A phenylalanine sits beside a tyrosine on a helix near the C-terminus of ADP-ribose pyrophosphatase from Bacillota, the target of this 71-residue minibinder. All structures and effects on binding here are computed rather than measured, and may be mistaken.

Target: MDLKEKKLTSTSIYKGKIIDVYKDTVLLPNGKTSTRELIRHCKASCILAFLDNGKVLMERQYRYPYDEVIYEFPAGKVDKGEDPIDAAKRELEEETGYLAKQIECIGLMYPSCAYTDEIIYLYVAHDLVKTKQHLDENENVEVLEMSLQEVFQLIQKNQLKDAKSLCALQFYFTKTNQIKI

Starting binder: RARMTKKELKRELLRRLAKTMPKEIIKALAGDDDDDMTDDDYATFADLVEFAFPGQLSAEDQEYAELLRRR

Each mutant is made from the baseline, the best design so far, and compared with it. Edits are always to the binder.

The first mutant, T44→R + F45→V + L48→A + A52→F, alters helix 3. The starting binder has no reliable placement on the target, so the old residues have no assignable contacts. The mutant scores below the baseline. It too finds no settled position, leaving the drop unexplained.

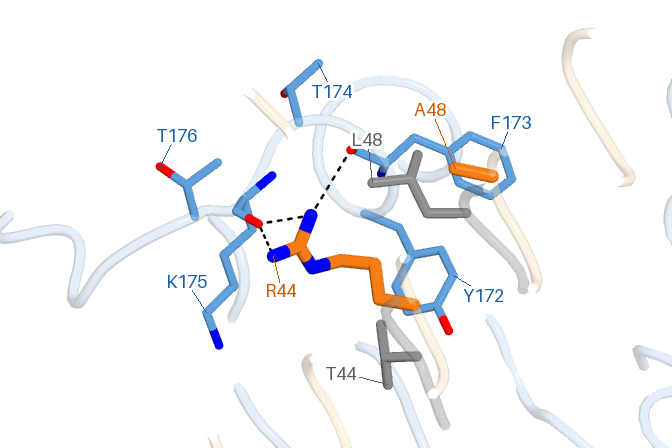
T44→R and L48→A near target Y172, F173 and T176, with the old binder overlaid on the new pose, old side chains gray, new ones orange and target residues blue. Dashes in these pictures mark polar contacts in a single prediction; the text follows the consensus of the predictions, so the two can differ.

M21→E + E24→P + K27→R + F51→R changes a loop, helix 2 and helix 3, again with no known partners. It underperforms in silico. No dependable pose emerges, though proline in a helix and the loss of an aromatic ring could affect the binder's own fold.

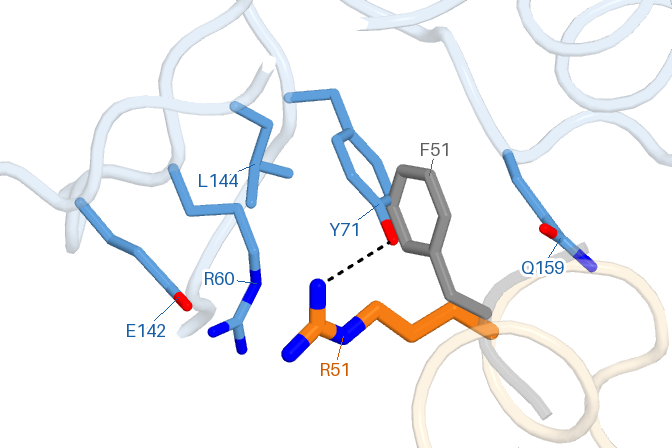
F51→R near target R60, Y71 and E142, with the old binder overlaid.

L29→K + F51→Y puts a charge on helix 2 and a hydroxyl on helix 3. The pair scores below the baseline. Both edits make hydrophobic positions more polar, but the placement is too uncertain to show whether that matters.

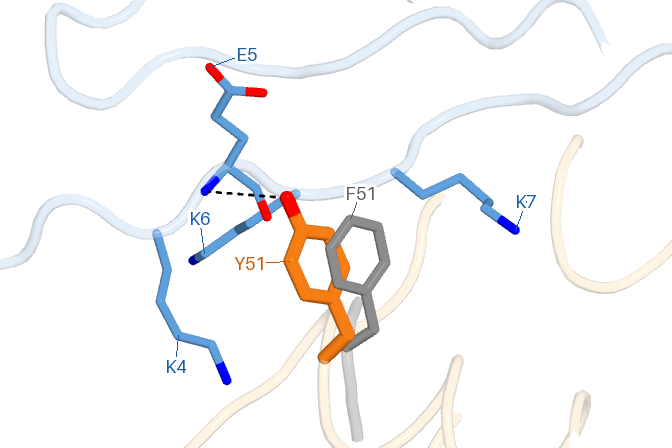
F51→Y near target K4, E5, K6 and K7, with the old binder overlaid.

M21→L + E24→D + D47→E + Q56→E makes fairly conservative swaps in loops and helices. It underperforms in silico and yields no trustworthy contacts to interpret, so the starting binder stays the baseline.

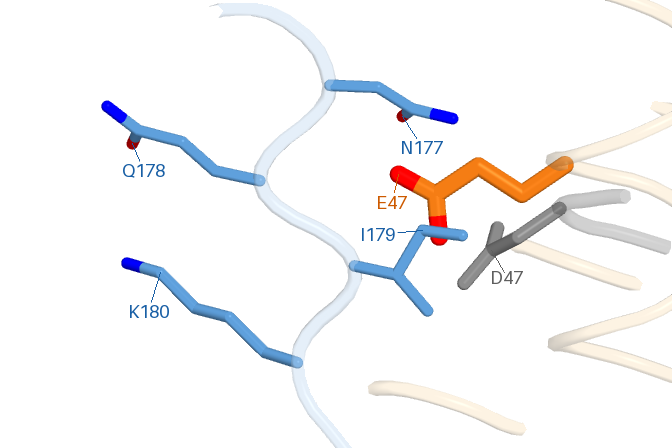
D47→E near target N177, Q178 and K180, with the old binder overlaid.

I25→M + D32→P replaces a branched side chain in helix 2 and an acidic loop residue, neither with a defined partner. The modelled interface improves greatly, and this becomes the baseline. The binder now has a clear pose, with M25 against target Y172, F173 and T176, and P32 against target K55. Flexible methionine may fit the aromatic rings better than isoleucine, while proline may stiffen the loop. The two contributions cannot be separated.

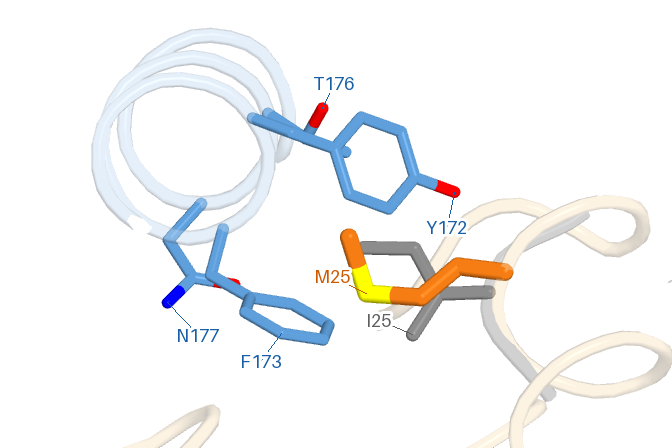
I25→M with target Y172, F173, T176 and N177.

In T20→E + M21→Y + T44→R + F45→V, the most engaged old residue is T44, which lies against target Q149, F152 and Q153. T20 grazes target K180, M21 grazes target N177 and K180, and F45 brushes target Q149. The mutant scores far below the baseline and loses its defined pose. Arginine may be too long for the threonine's place, although the other edits could share the blame.

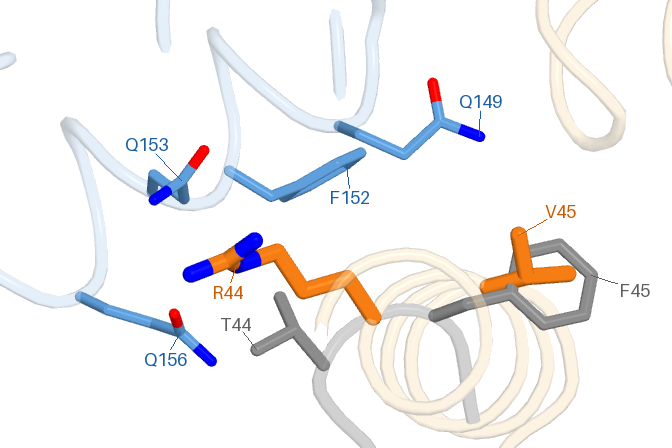
T44→R and F45→V with target Q149, F152, Q153 and Q156.

M25→A + A28→R + T44→E + Q56→M changes M25 and T44 along with A28, which nestles against target F50, G54 and L148, and loop residue Q56, which hydrogen-bonds to target N177. The modelled interface deteriorates sharply, with no reliable placement left. Alanine probably cannot reach the rings that methionine covers, and arginine may crowd the space around position 28.

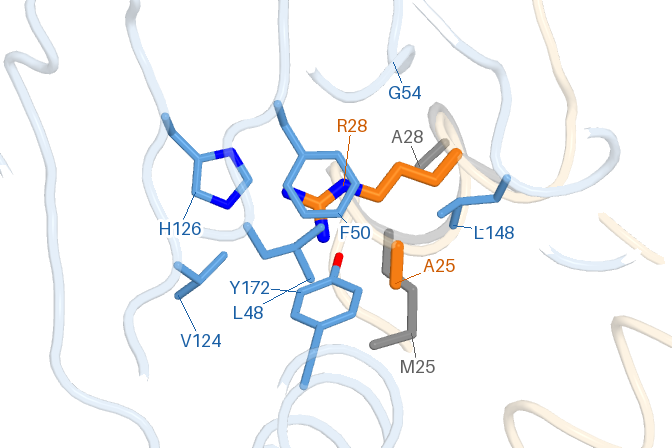
A28→R and M25→A laid onto the earlier pose, with target F50, G54, L148 and Y172.

In E24→F + D41→L + D47→E + F51→L, the old E24 rests on target H126, D41 has a backbone hydrogen bond with target Q149, and D47 leans on target F152. F51 meets target F152, I155, L169 and F173. The mutant underperforms badly in silico, and its position becomes uncertain. One plausible cause is that leucine fills this broad hydrophobic patch less well than a phenyl ring.

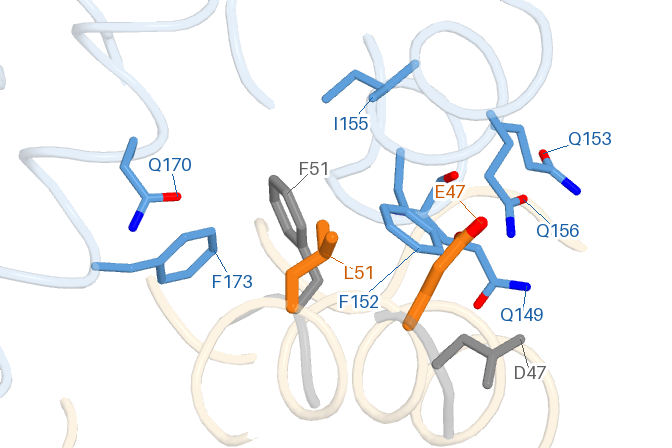
F51→L and D47→E laid onto the earlier pose, with target F152, I155 and F173.

F45→P + Q56→E replaces the residue that skims target Q149 and the one that hydrogen-bonds to target N177. It scores far below the baseline, without a convincing pose. Proline likely distorts helix 3, which carries much of the interface, and glutamate lacks glutamine's side-chain hydrogen-bond donor.

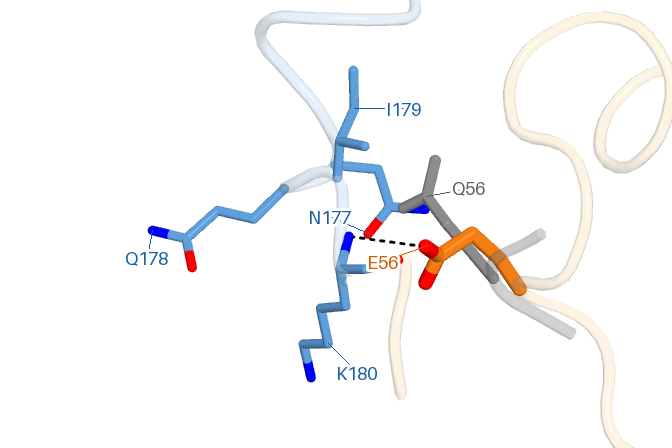
Q56→E with target N177, Q178, I179 and K180.

P22→F + L48→Q alters a loop proline touching target T176 and a helix 3 leucine seated among target L148, Q149 and F152. The modelled interface deteriorates severely and no clear pose survives. Burying a polar amide on this largely nonpolar surface is probably costly, though losing the proline may also loosen the approach to helix 2.

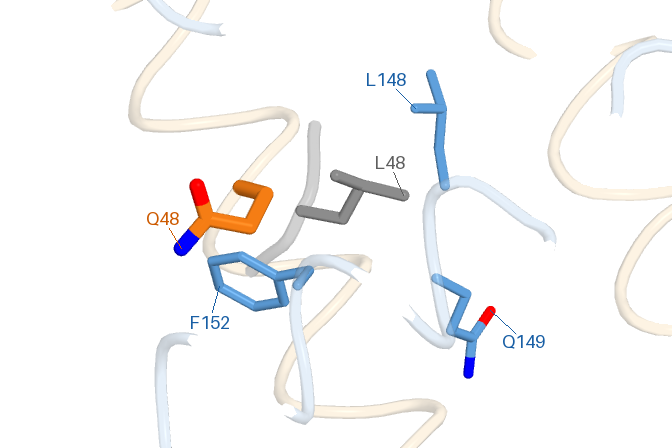
L48→Q laid onto the earlier pose, with target L148, Q149 and F152.

L9→A + A28→N pairs a helix 1 position lacking steady target contact with the alanine facing target F50, G54 and L148. This mutant outperforms the baseline in silico and replaces it. N28 still touches target F50 and G54, and now hydrogen-bonds to target H126 and Y172. The contact with target L148 goes, as does that between binder K27 and target N53. A compact amide reaching polar ring atoms is the likely gain, although L9→A is not tested separately.

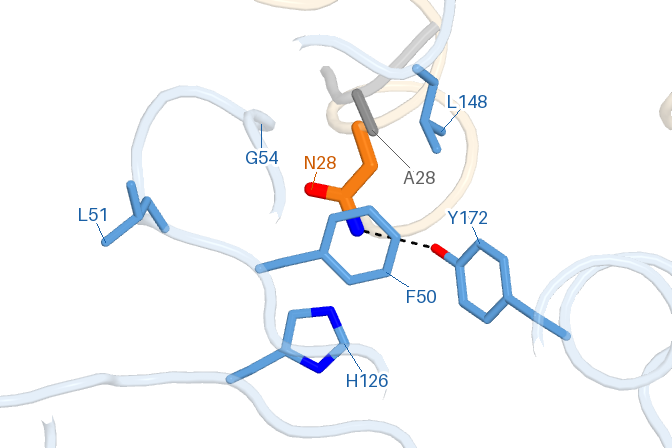
A28→N with target F50, G54, H126 and Y172.

E24→A + T38→S removes a glutamate that now both touches and hydrogen-bonds to target H126, and trims a loop residue with no regular partner. The result scores far below the baseline and cannot be placed with confidence. The lost hydrogen bond is a tempting explanation, but this pair does not establish it.

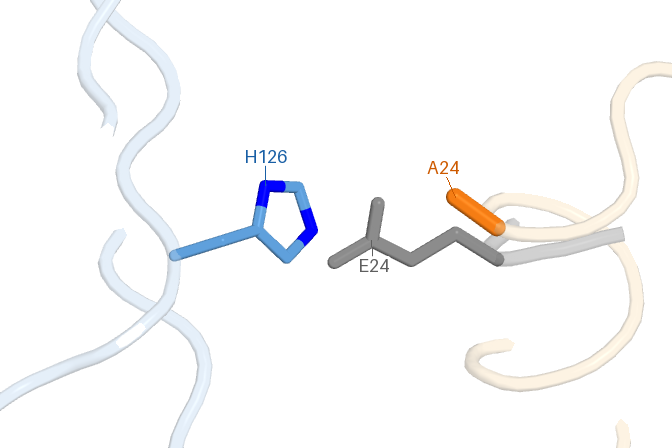
E24→A with target H126.

M21→K + E24→A + T38→S + Y42→F repeats those edits and adds changes at loop residue M21 and helix 3 residue Y42, neither in steady contact with the target. The modelled interface improves, and all four edits enter the baseline. A24 only brushes target H126 and Y172, so the glutamate's hydrogen bond appears dispensable. K21, S38 and F42 make no lasting target contact. The added pair reverses the outcome, but the contacts do not show why.

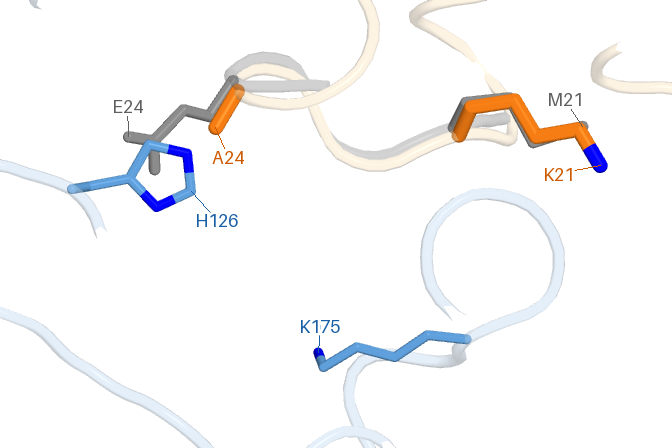
E24→A and M21→K with target H126 and K175.

A24→Y + M25→I + N28→A + A52→V enlarges the lightly engaged A24, restores the starting residues at 25 and 28, and adds bulk where A52 meets target F173. M25 currently covers target Y172 and F173, while N28 bonds to target H126 and Y172. The mutant underperforms heavily in silico, losing its pose. Alanine at 28 was compatible with a pose earlier, so the missing hydrogen bonds are probably not the whole cause. Branching at 25 or 52 may fit poorly against the rings.

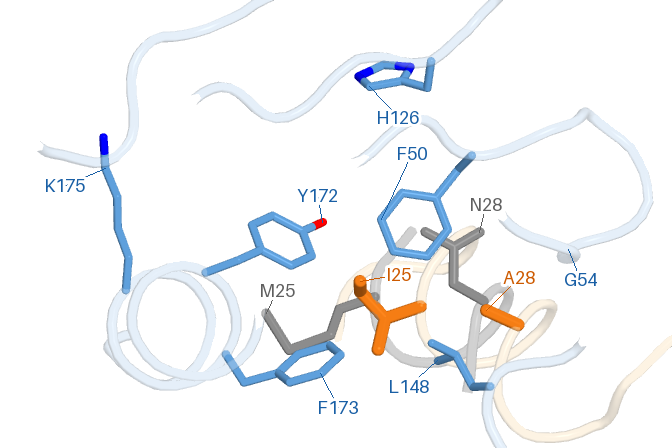
N28→A and M25→I with target F50, H126, Y172 and F173.

L48→Q + F53→V changes the leucine on target L148, Q149 and F152, and a loop phenylalanine on target F173. It scores far below the baseline, with no dependable placement. Both mutants carrying glutamine at 48 fare poorly, suggesting a need for a nonpolar side chain, though neither isolates that edit.

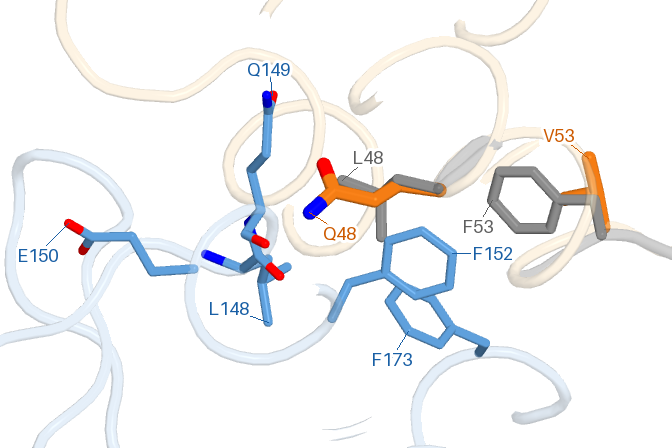
L48→Q and F53→V laid onto the earlier pose, with target L148, F152 and F173.

P32→H + T44→Y + A52→I + F53→W enlarges P32 at target K55, T44 at target Q149, F152 and Q153, and both A52 and F53 at target F173. The modelled interface deteriorates greatly, leaving the binder's position unresolved. These close contacts may have no room for extra bulk.

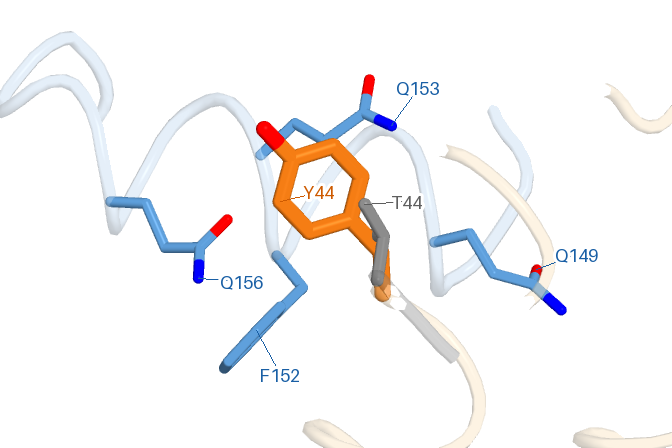
T44→Y with target Q149, F152, Q153 and Q156.

M25→V + F45→V + L48→S + A52→I affects M25 and A52 around target F173, L48 beside target L148 and F152, and F45 at the edge of target Q149. In silico it underperforms by a wide margin, and no reliable pose remains. Shorter side chains at 25 and 48 would plausibly strip hydrophobic cover from both target helices at once.

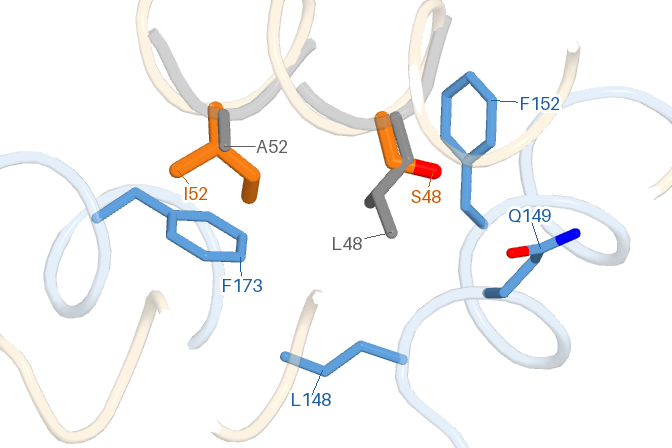
L48→S and A52→I laid onto the earlier pose, with target L148, F152 and F173.

M25→R + F51→L replaces the methionine on target Y172 and F173 and the ring spanning target F152, I155 and F173. The mutant scores far below the baseline and has no settled placement. Arginine may bury a charge where methionine fits, while leucine may again underfill the patch around position 51.

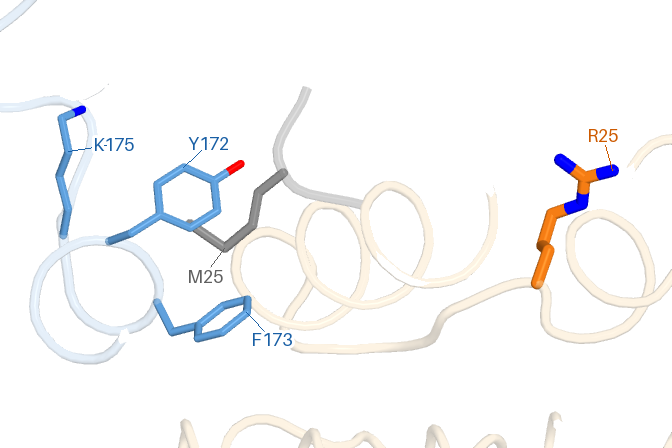
M25→R laid onto the earlier pose, with target Y172, F173 and K175.

The best design overall carries L9→A + M21→K + E24→A + I25→M + A28→N + D32→P + T38→S + Y42→F. It scores far above the start and has a confidently predicted interface.

Final binder: RARMTKKEAKRELLRRLAKTKPKAMIKNLAGPDDDDMSDDDFATFADLVEFAFPGQLSAEDQEYAELLRRR

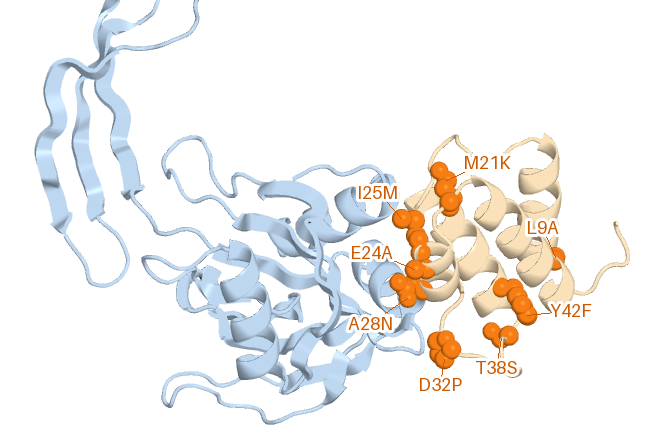
The final complex, with the target pale blue, the binder pale orange and side chains that differ from the start as orange spheres.

The predictions favor a binder that covers the aromatic faces of two target helices, one bearing F152 and the other Y172 and F173. From binder helix 2, they favor a flexible, nonpolar M25 on target Y172 and F173, supported by L29, and a small amide at 28 that rests on target F50 and hydrogen-bonds to target H126 and Y172. In the following loop, P32 meets target K55.

From helix 3, the favored arrangement has a compact T44 and a hydrophobic L48 against target Q149 and F152, with aromatic F51 bridging target F152, I155 and F173. A small A52 and the loop ring F53 complete the cover of target F173. D41 adds a backbone hydrogen bond with target Q149, and D47 flanks target F152.

The models disfavor short, branched or charged residues at 25, polar ones at 48, leucine at 51, added bulk at 44 or 52, and proline within helix 3. Each of these preferences is inferred from combined edits, so none is established for a single position alone.